# Mutating a minibinder against a Streptomyces STAS domain protein

The target is a STAS domain-containing protein from Streptomyces.

Target sequence: MTSSPNSPDQAWVLQVTIWAAPAADPQWKAQLNRLRTIASFDDTTKTWQARLGALDLDGLDMLQALLDAASAHGTRVRLDPAPVPEGWEGPVFTRGPDVAALLEAQADHRRPLGQLPLP

Starting binder sequence: SNIEAAQEFLMRLAVNISYNIIQELAKGTLSKREKRKYRRKLKMLLKIYEEFVSLSTQDARDVKQVMEDLIAEL

Modelled complex:
Amino acid sequence: MTSSPNSPDQAWVLQVTIWAAPAADPQWKAQLNRLRTIASFDDTTKTWQARLGALDLDGLDMLQALLDAASAHGTRVRLDPAPVPEGWEGPVFTRGPDVAALLEAQADHRRPLGQLPLP
Amino acid sequence: SNIEAAQEFLMRLAVNISYNIIQELAKGTLSKREKRKYRRKLKMLLKIYEEFVSLSTQDARDVKQVMEDLIAEL
Repeated sequence: MTSSPNSPDQAWVLQVTIWAAPAADPQWKAQLNRLRTIASFDDTTKTWQARLGALDLDGLDMLQALLDAASAHGTRVRLDPAPVPEGWEGPVFTRGPDVAALLEAQADHRRPLGQLPLP
Repeated sequence: SNIEAAQEFLMRLAVNISYNIIQELAKGTLSKREKRKYRRKLKMLLKIYEEFVSLSTQDARDVKQVMEDLIAEL
């Protein structure tokens, strides 16, 4: 059995899966042109697939483009963690900060830089 | 279940993105355009989060609140 991509220390990528619109949809051609630039078609499942290893500004731009392409035609989208593909050379997700670390960072950020109680 | 795994995954994703944005804001290096981009992207992520993540735990509510706070700041 393959290890779960949800294991705490397992590296993973975000997989975006988009089900193709019906072939008779005349607006589908525009979606296909858009999808070809940002995703790969899986002929076995009849889905478009893209993988993201980071959600910086570039990764978020790509995610937005994938969701926009799918919503233009009312197609279904699924977001899943996935194992890092063979030959992947880009960034990957790891465990990262937990909720406690996030809340601490937010509290520190809201405190003015270098603030100390002054008489 | 697959739904529960998806919820945990989306919460971890939201934490990661929010943490990174806080670090960028603390550095003071984001332009107005970069801030607007992050704001739009967080709004998108928040909609997905609200659809798939149960707010039954304090952690889930806290992460949601951080995203909302960041959207307001950006």

Every structure and every change in binding here comes from computation, not measurement.

## Candidate 1

Assume Asp69Asn is introduced into the starting binder. Is binding predicted to drop?

Prediction: No, it stays about level. On the binder's third helix, Asp69 forms a hydrogen bond with target Gln106 and a salt bridge with target Arg110. Neutral asparagine keeps only the hydrogen bond. The charge may be dispensable, or a new salt bridge between binder Glu4 and target Arg78 may compensate. The starting design remains the current lead.

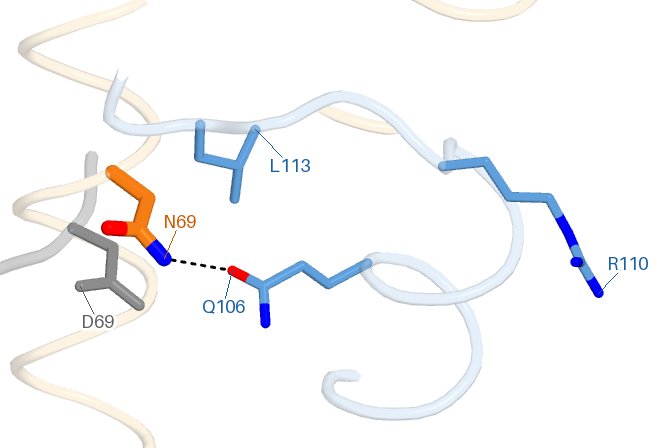
Asp69Asn beside target Gln106 and Arg110, with the old side chain gray, the new one orange and target residues blue. In every panel, a dashed line is a polar contact in that particular model; the text follows the consensus of the predictions, so the two can differ.

## Candidate 2

Is the Lys41Val variant expected to keep, gain or lose binding?

Prediction: Likely to keep it. Lys41, on the binder's second helix, lies against target Leu60, Asp61 and Gln64 and pairs its charge with Asp61. The shorter valine reaches only Leu60, while binder Asn2 and Ala5 pick up target Thr75 and Leu79, respectively. The lysine seems replaceable, but the mutation is not adopted.

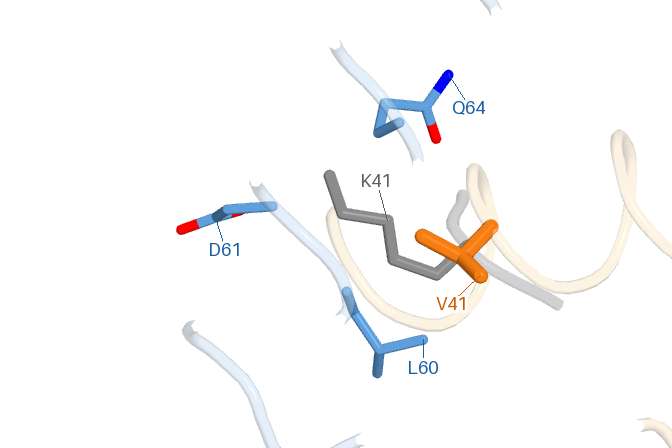
Lys41Val with target Leu60, Asp61 and Gln64.

## Candidate 3

Is Phe9Trp + Glu73Leu predicted to bind more tightly than the current lead?

Prediction: No, about as tightly. Phe9, on the binder's first helix, sits among target Trp12, Leu14, Asp80 and Pro81. The larger tryptophan retains Trp12 and Pro81, while binder Leu13 gains target Trp12 and Leu14, perhaps making up the difference. On the third helix, Leu73 cannot form glutamate's hydrogen bond to target His109 and only grazes it. Neither mutation is kept.

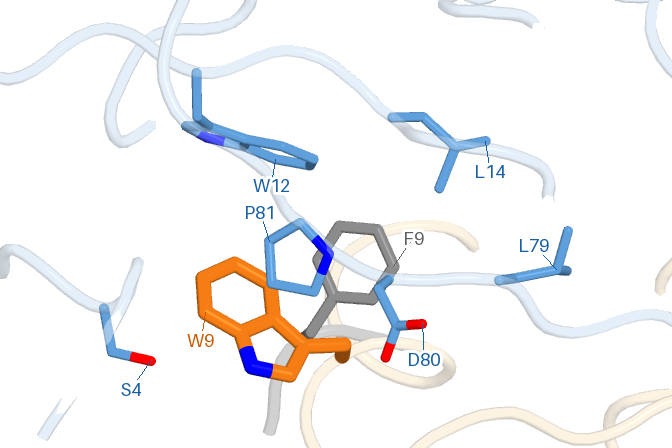
Phe9Trp among target Trp12, Leu14, Asp80 and Pro81.

## Candidate 4

Can you tell whether modelled binding gets worse or better with Phe9Leu + Met44Ile?

Prediction: Better, most likely. Binder Leu9 keeps phenylalanine's partners and adds target Leu79, suggesting that a compact, branched side chain fits this largely nonpolar patch better than a flat ring. On the second helix, Ile44 keeps target Gln64 but trades Leu63 and Leu67 for Leu60, and binder Ile48 takes over Leu63. This comparison alone cannot divide the credit. Both mutations enter the current lead.

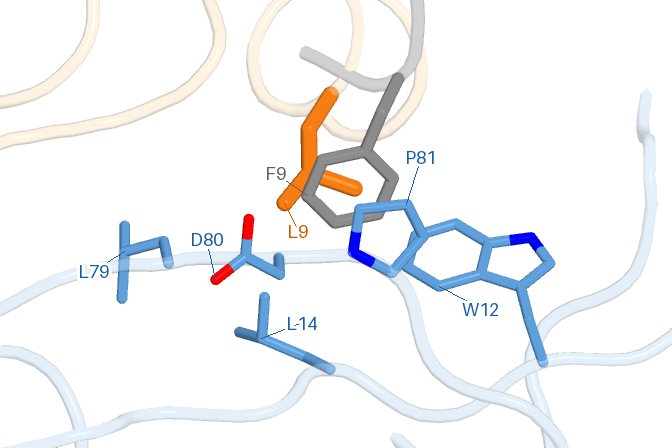
Phe9Leu among target Trp12, Leu14, Leu79, Asp80 and Pro81.

## Candidate 5

Suppose we introduce Asn20Glu + Ala26Glu + Lys41Gly. Is binding predicted to drop?

Prediction: No, it is predicted to rise. On the binder's first helix, Ala26 hardly reaches target His109, whereas the longer glutamate rests against it and forms a hydrogen bond. Binder position 20 has no lasting target contact before or after. Gly41 gives up a hydrogen bond to the backbone of target Leu55 and most of the contact with Leu60.

Elsewhere, binder Asn2, Glu4 and Leu13 gain interactions with target Thr75, Arg78 and Leu14, respectively. The histidine bond plausibly contributes, but no mutation is tested alone. All three are carried forward.

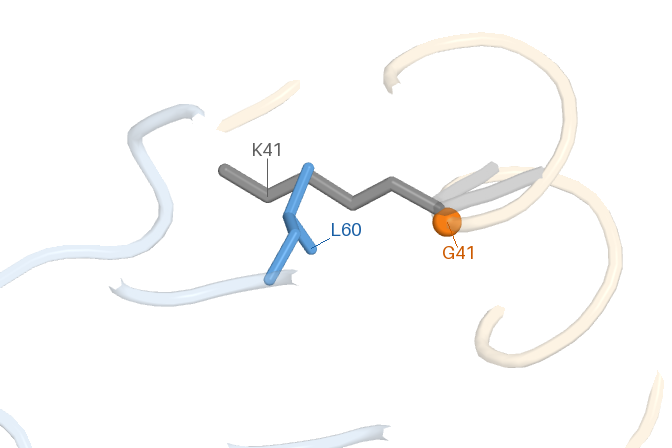
Lys41Gly near target Leu60, with the old binder laid onto the new pose.

## Candidate 6

Would you expect Leu9Trp + Met11Asp + Leu25Tyr to keep, gain or lose binding?

Prediction: Likely to lose a great deal. All three lie on the binder's first helix. Trp9 gains a hydrogen bond to the backbone of target Leu79 but loses Trp12 and Asp80. Asp11 drops methionine's faint contact with target Val99, and Tyr25 meets target His109 as leucine does. Bulk at position 9 or the new charge at 11 could be responsible. The current lead stands.

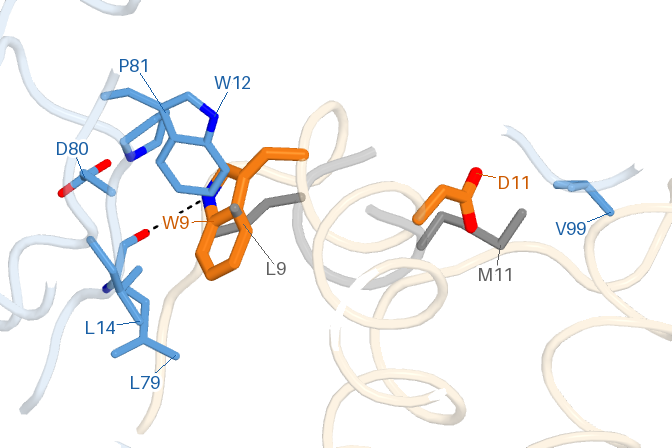
Leu9Trp and Met11Asp with target Trp12, Leu79, Asp80 and Val99.

## Candidate 7

Is Arg12Glu + Leu13Tyr + Asp69Glu computed to bind more tightly than the current lead?

Prediction: No, far less tightly. Arg12, on the binder's first helix, donates hydrogen bonds to target Asn6 and the backbone of Pro5. Glutamate cannot donate these and keeps only the contact with target Trp12. Binder Tyr13 holds target Leu55 and Phe93 but loses Leu14, while binder Glu69 preserves aspartate's interactions. Suspicion therefore falls on the charge reversal and the bulkier ring, and the candidate is dropped.

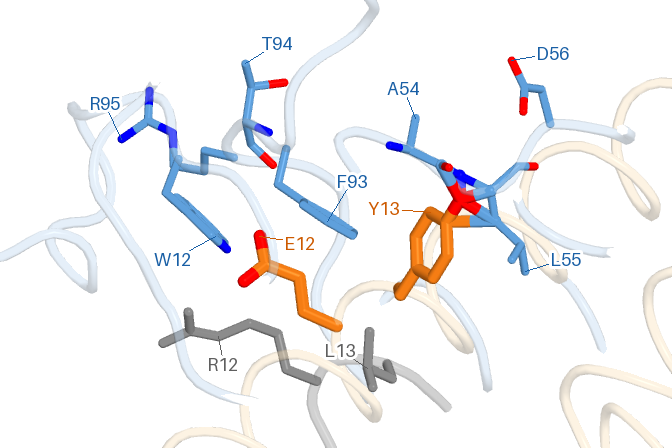
Leu13Tyr and Arg12Glu with target Trp12, Leu55 and Phe93.

## Candidate 8

Does predicted binding get worse or better with Glu4Trp + Ala5Trp + Leu13Met?

Prediction: Worse, most likely. Binder Glu4 lies in a short strand that pairs, backbone to backbone, with target Val77 and Leu79, and its side chain forms a salt bridge with Arg78. Trp4 loses all of this, and binder Asn2 also lets go of Val77. In the adjoining loop, Trp5 meets target Arg78 instead of Leu79, while binder Met13 loses target Leu55. Adjacent bulky rings may disrupt the strand pairing. Nothing is carried forward.

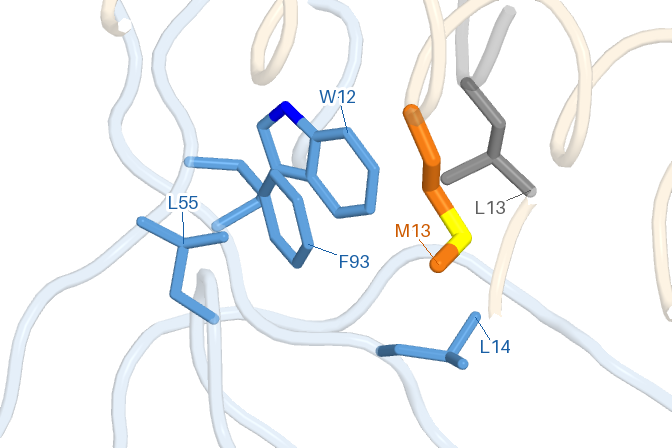
Leu13Met among target Trp12, Leu14, Leu55 and Phe93.

## Candidate 9

Assume Leu10Ala is introduced. Is binding predicted to drop?

Prediction: Yes, it is predicted to drop. Neither residue at this first-helix position holds a lasting contact with the target, so direct contacts do not explain the result. Elsewhere, binder Glu4, Arg12 and Leu13 lose interactions with target Arg78, Pro5 and Phe93, respectively. Leucine may support the binder's own fold and so position its neighbors. It stays.

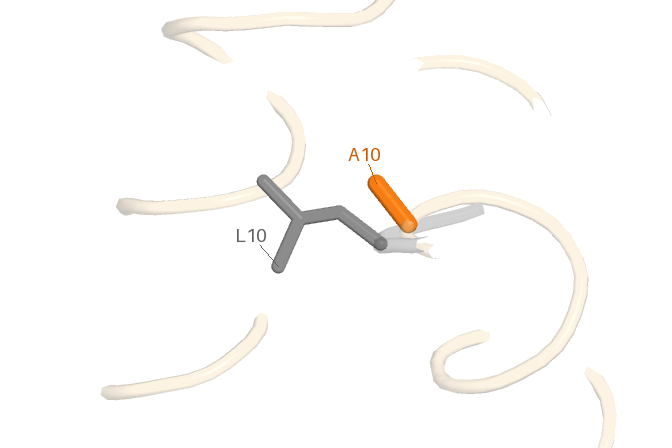
Leu10Ala, with no target residue close enough to be drawn.

## Candidate 10

Should we expect Leu9Ser + Leu13Ile + Asp59Gln to keep, gain or lose binding?

Prediction: Likely to lose it by a wide margin. Small, polar Ser9 retains only target Pro81 from leucine's patch. Binder Ile13 keeps target Leu14 and gains Trp12, but leaves Leu55 and Phe93. On the third helix, Gln59 touches target Val99 just as aspartate does. Reduced nonpolar packing along the first helix is the likeliest explanation, and the current lead is unchanged.

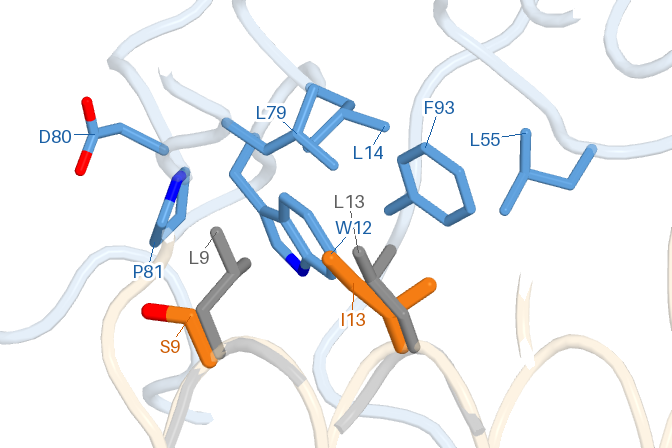
Leu9Ser and Leu13Ile with target Trp12, Leu14, Leu55, Pro81 and Phe93.

## Candidate 11

Is Leu9Phe + Glu34Ile modelled to bind more tightly than the current lead?

Prediction: No, less tightly. Of leucine's target partners, the restored Phe9 keeps only Pro81, and binder Leu13 loses target Leu14. On the second helix, Ile34 rests against target Leu57 as glutamate does. The contacts point toward position 9, although the pair cannot establish that. Both mutations are set aside.

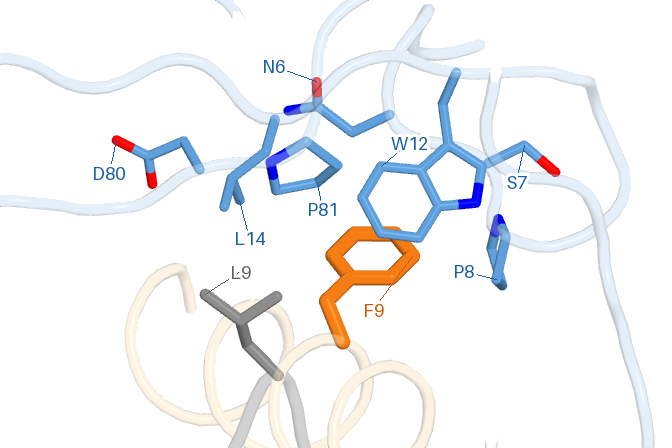
Leu9Phe near target Trp12, Leu14, Asp80 and Pro81.

## Candidate 12

Can you say whether computed binding gets worse or better with Leu9Arg?

Prediction: Much worse, most likely. Binder Arg9 forms a salt bridge with target Asp80 and still touches Pro81, but abandons Trp12, Leu14 and Leu79. Binder Asn2 also loses its hydrogen bonds to target Thr75 and Val77. A charge pair apparently cannot repay the loss of a snug hydrophobic fit, so leucine remains.

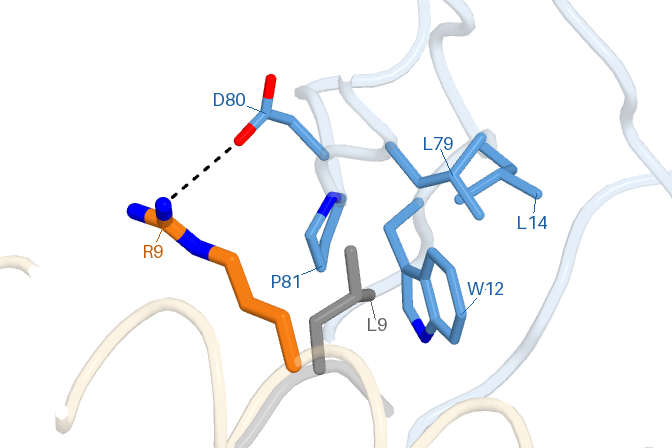
Leu9Arg among target Trp12, Leu14, Leu79, Asp80 and Pro81.

## Candidate 13

Suppose the binder carries Glu34Gln + Ile44Phe + Asp69Glu. Is binding predicted to drop?

Prediction: No, it stays roughly level. Binder Phe44 keeps target Gln64 and extends to Leu67. Binder Gln34 still meets target Leu57, and Glu69 maintains the bonds to target Gln106 and Arg110. The conservative exchanges appear tolerated, and the added ring brings no evident benefit in their company. The current lead holds.

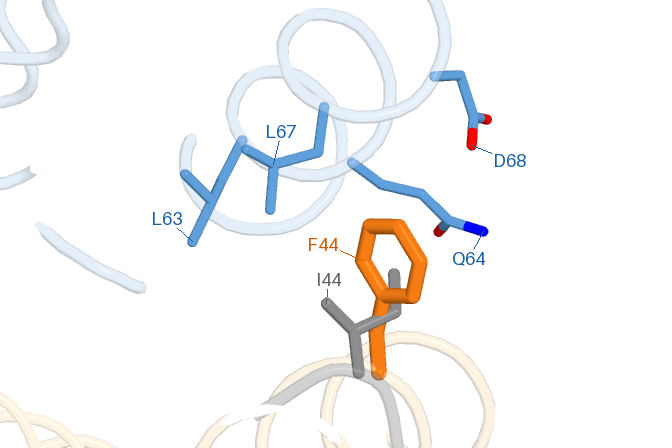
Ile44Phe beside target Leu63, Gln64, Leu67 and Asp68.

## Candidate 14

Is the Ala6Ser variant expected to keep, gain or lose binding?

Prediction: Likely to gain binding. Ala6, in the loop between the binder's strand and first helix, just brushes target Leu79. Serine has no persistent target contact, and binder Asn2 stops resting against target Thr75, so the contacts do not explain the gain. A small polar residue may suit the loop or the start of the helix. Ser6 joins the current lead.

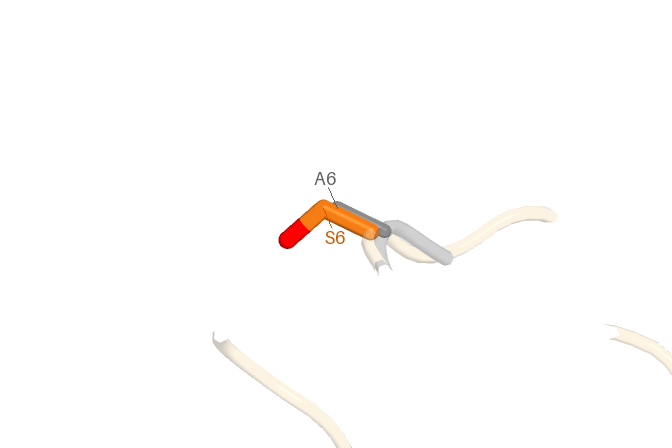
Ala6Ser, with no target residue near enough to appear.

## Candidate 15

Is Ile3Lys + Arg12Glu + Asp59Trp predicted to bind more tightly than the current lead?

Prediction: No, much less tightly. Ile3, in the binder's strand, lies against target Leu67 and Leu79, and lysine keeps only Leu67. Binder Glu12 scarcely reaches target Trp12, which arginine leans on, while Trp59 retains target Val99. A charge placed among leucines may be costly, as may the reversal at position 12, but their effects are not separated. None is kept.

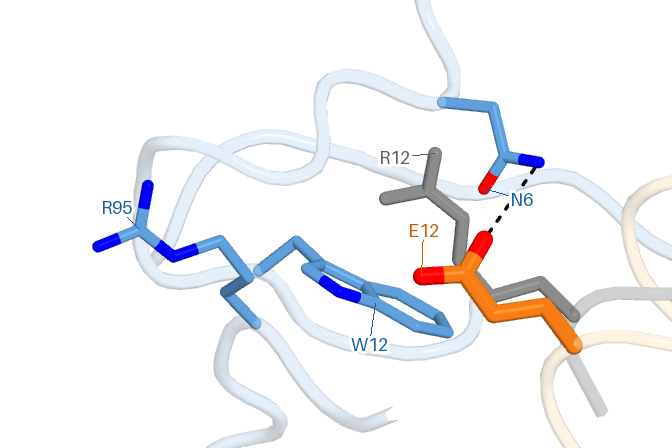
Arg12Glu with target Asn6, Trp12 and Arg95.

## Candidate 16

Does modelled binding get worse or better with Leu9Phe alone?

Prediction: Far worse, most likely. Binder Phe9 touches target Trp12, Leu14, Leu79, Asp80 and Pro81, just as leucine does, so the partners offer no explanation. The rigid ring may fit less comfortably among them. This isolates the preference for leucine and suggests that Phe9Leu contributes to the gain in candidate 4. Leu9 stays.

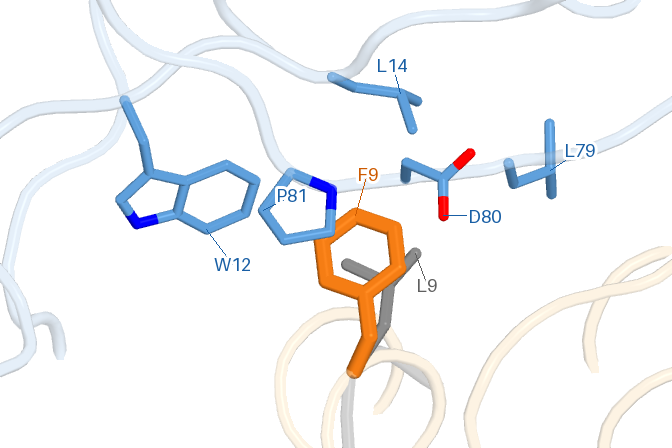
Leu9Phe among target Trp12, Leu14, Leu79, Asp80 and Pro81.

## Candidate 17

Assume Asp62Trp + Glu73Met is introduced. Is binding predicted to drop?

Prediction: No, it stays about the same. On the binder's third helix, Trp62 meets target Leu103 as aspartate does. Met73 remains against target His109 without glutamate's hydrogen bond, and binder Asp69 loses its salt bridge to target Arg110. These polar links seem to contribute little. The current lead is retained.

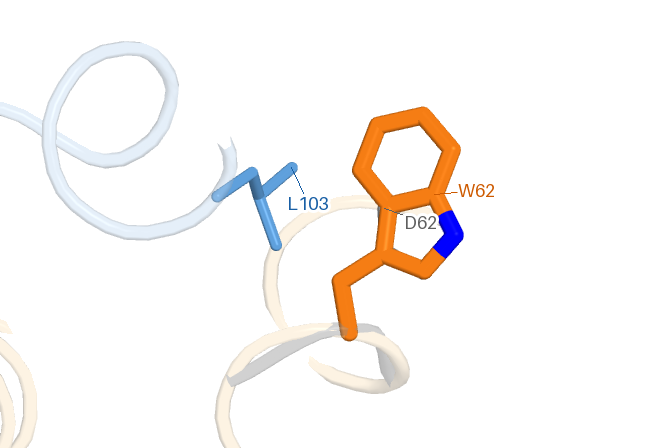
Asp62Trp beside target Leu103.

## The final design and what the target wants

The best design is candidate 14, predicted to bind far better than the start, with a confidently modelled interface. It carries Ala6Ser + Phe9Leu + Asn20Glu + Ala26Glu + Lys41Gly + Met44Ile.

Final binder sequence: SNIEASQELLMRLAVNISYEIIQELEKGTLSKREKRKYRRGLKILLKIYEEFVSLSTQDARDVKQVMEDLIAEL

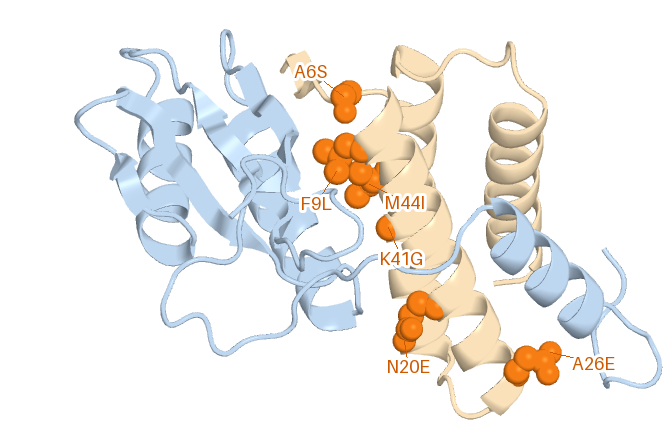
The final complex, with the target pale blue, the binder pale orange and side chains that differ from the start as orange spheres.

The predictions most clearly favor leucine at binder position 9, set among target Trp12, Leu14, Leu79, Asp80 and Pro81. Phenylalanine and arginine each do far worse alone, as do tryptophan and serine alongside other mutations. The first helix continues the interface with Leu13 against target Leu14, Leu55 and Phe93, and with Val15, Tyr19 and Ile22, never mutated, along the target's Pro97 to His109 stretch.

They also favor a short binder strand paired with target Thr75, Val77 and Leu79, followed by serine at binder position 6 and leucine at 10, both of which matter without lasting target contact. Support for the binder's hydrophobic Ile3 and Leu13, positive Arg12 and hydrogen-bonding Glu26 is less certain, because it comes from combined mutations. Binder positions 41, 44, 62, 69 and 73 appear more forgiving.

The predictions thus favor well-fitted nonpolar side chains over individual salt bridges. They argue against rings or charge at binder position 9 and trimming position 10, and more tentatively against charge at 3, bulky rings at 4 and 5, and an acid at 12.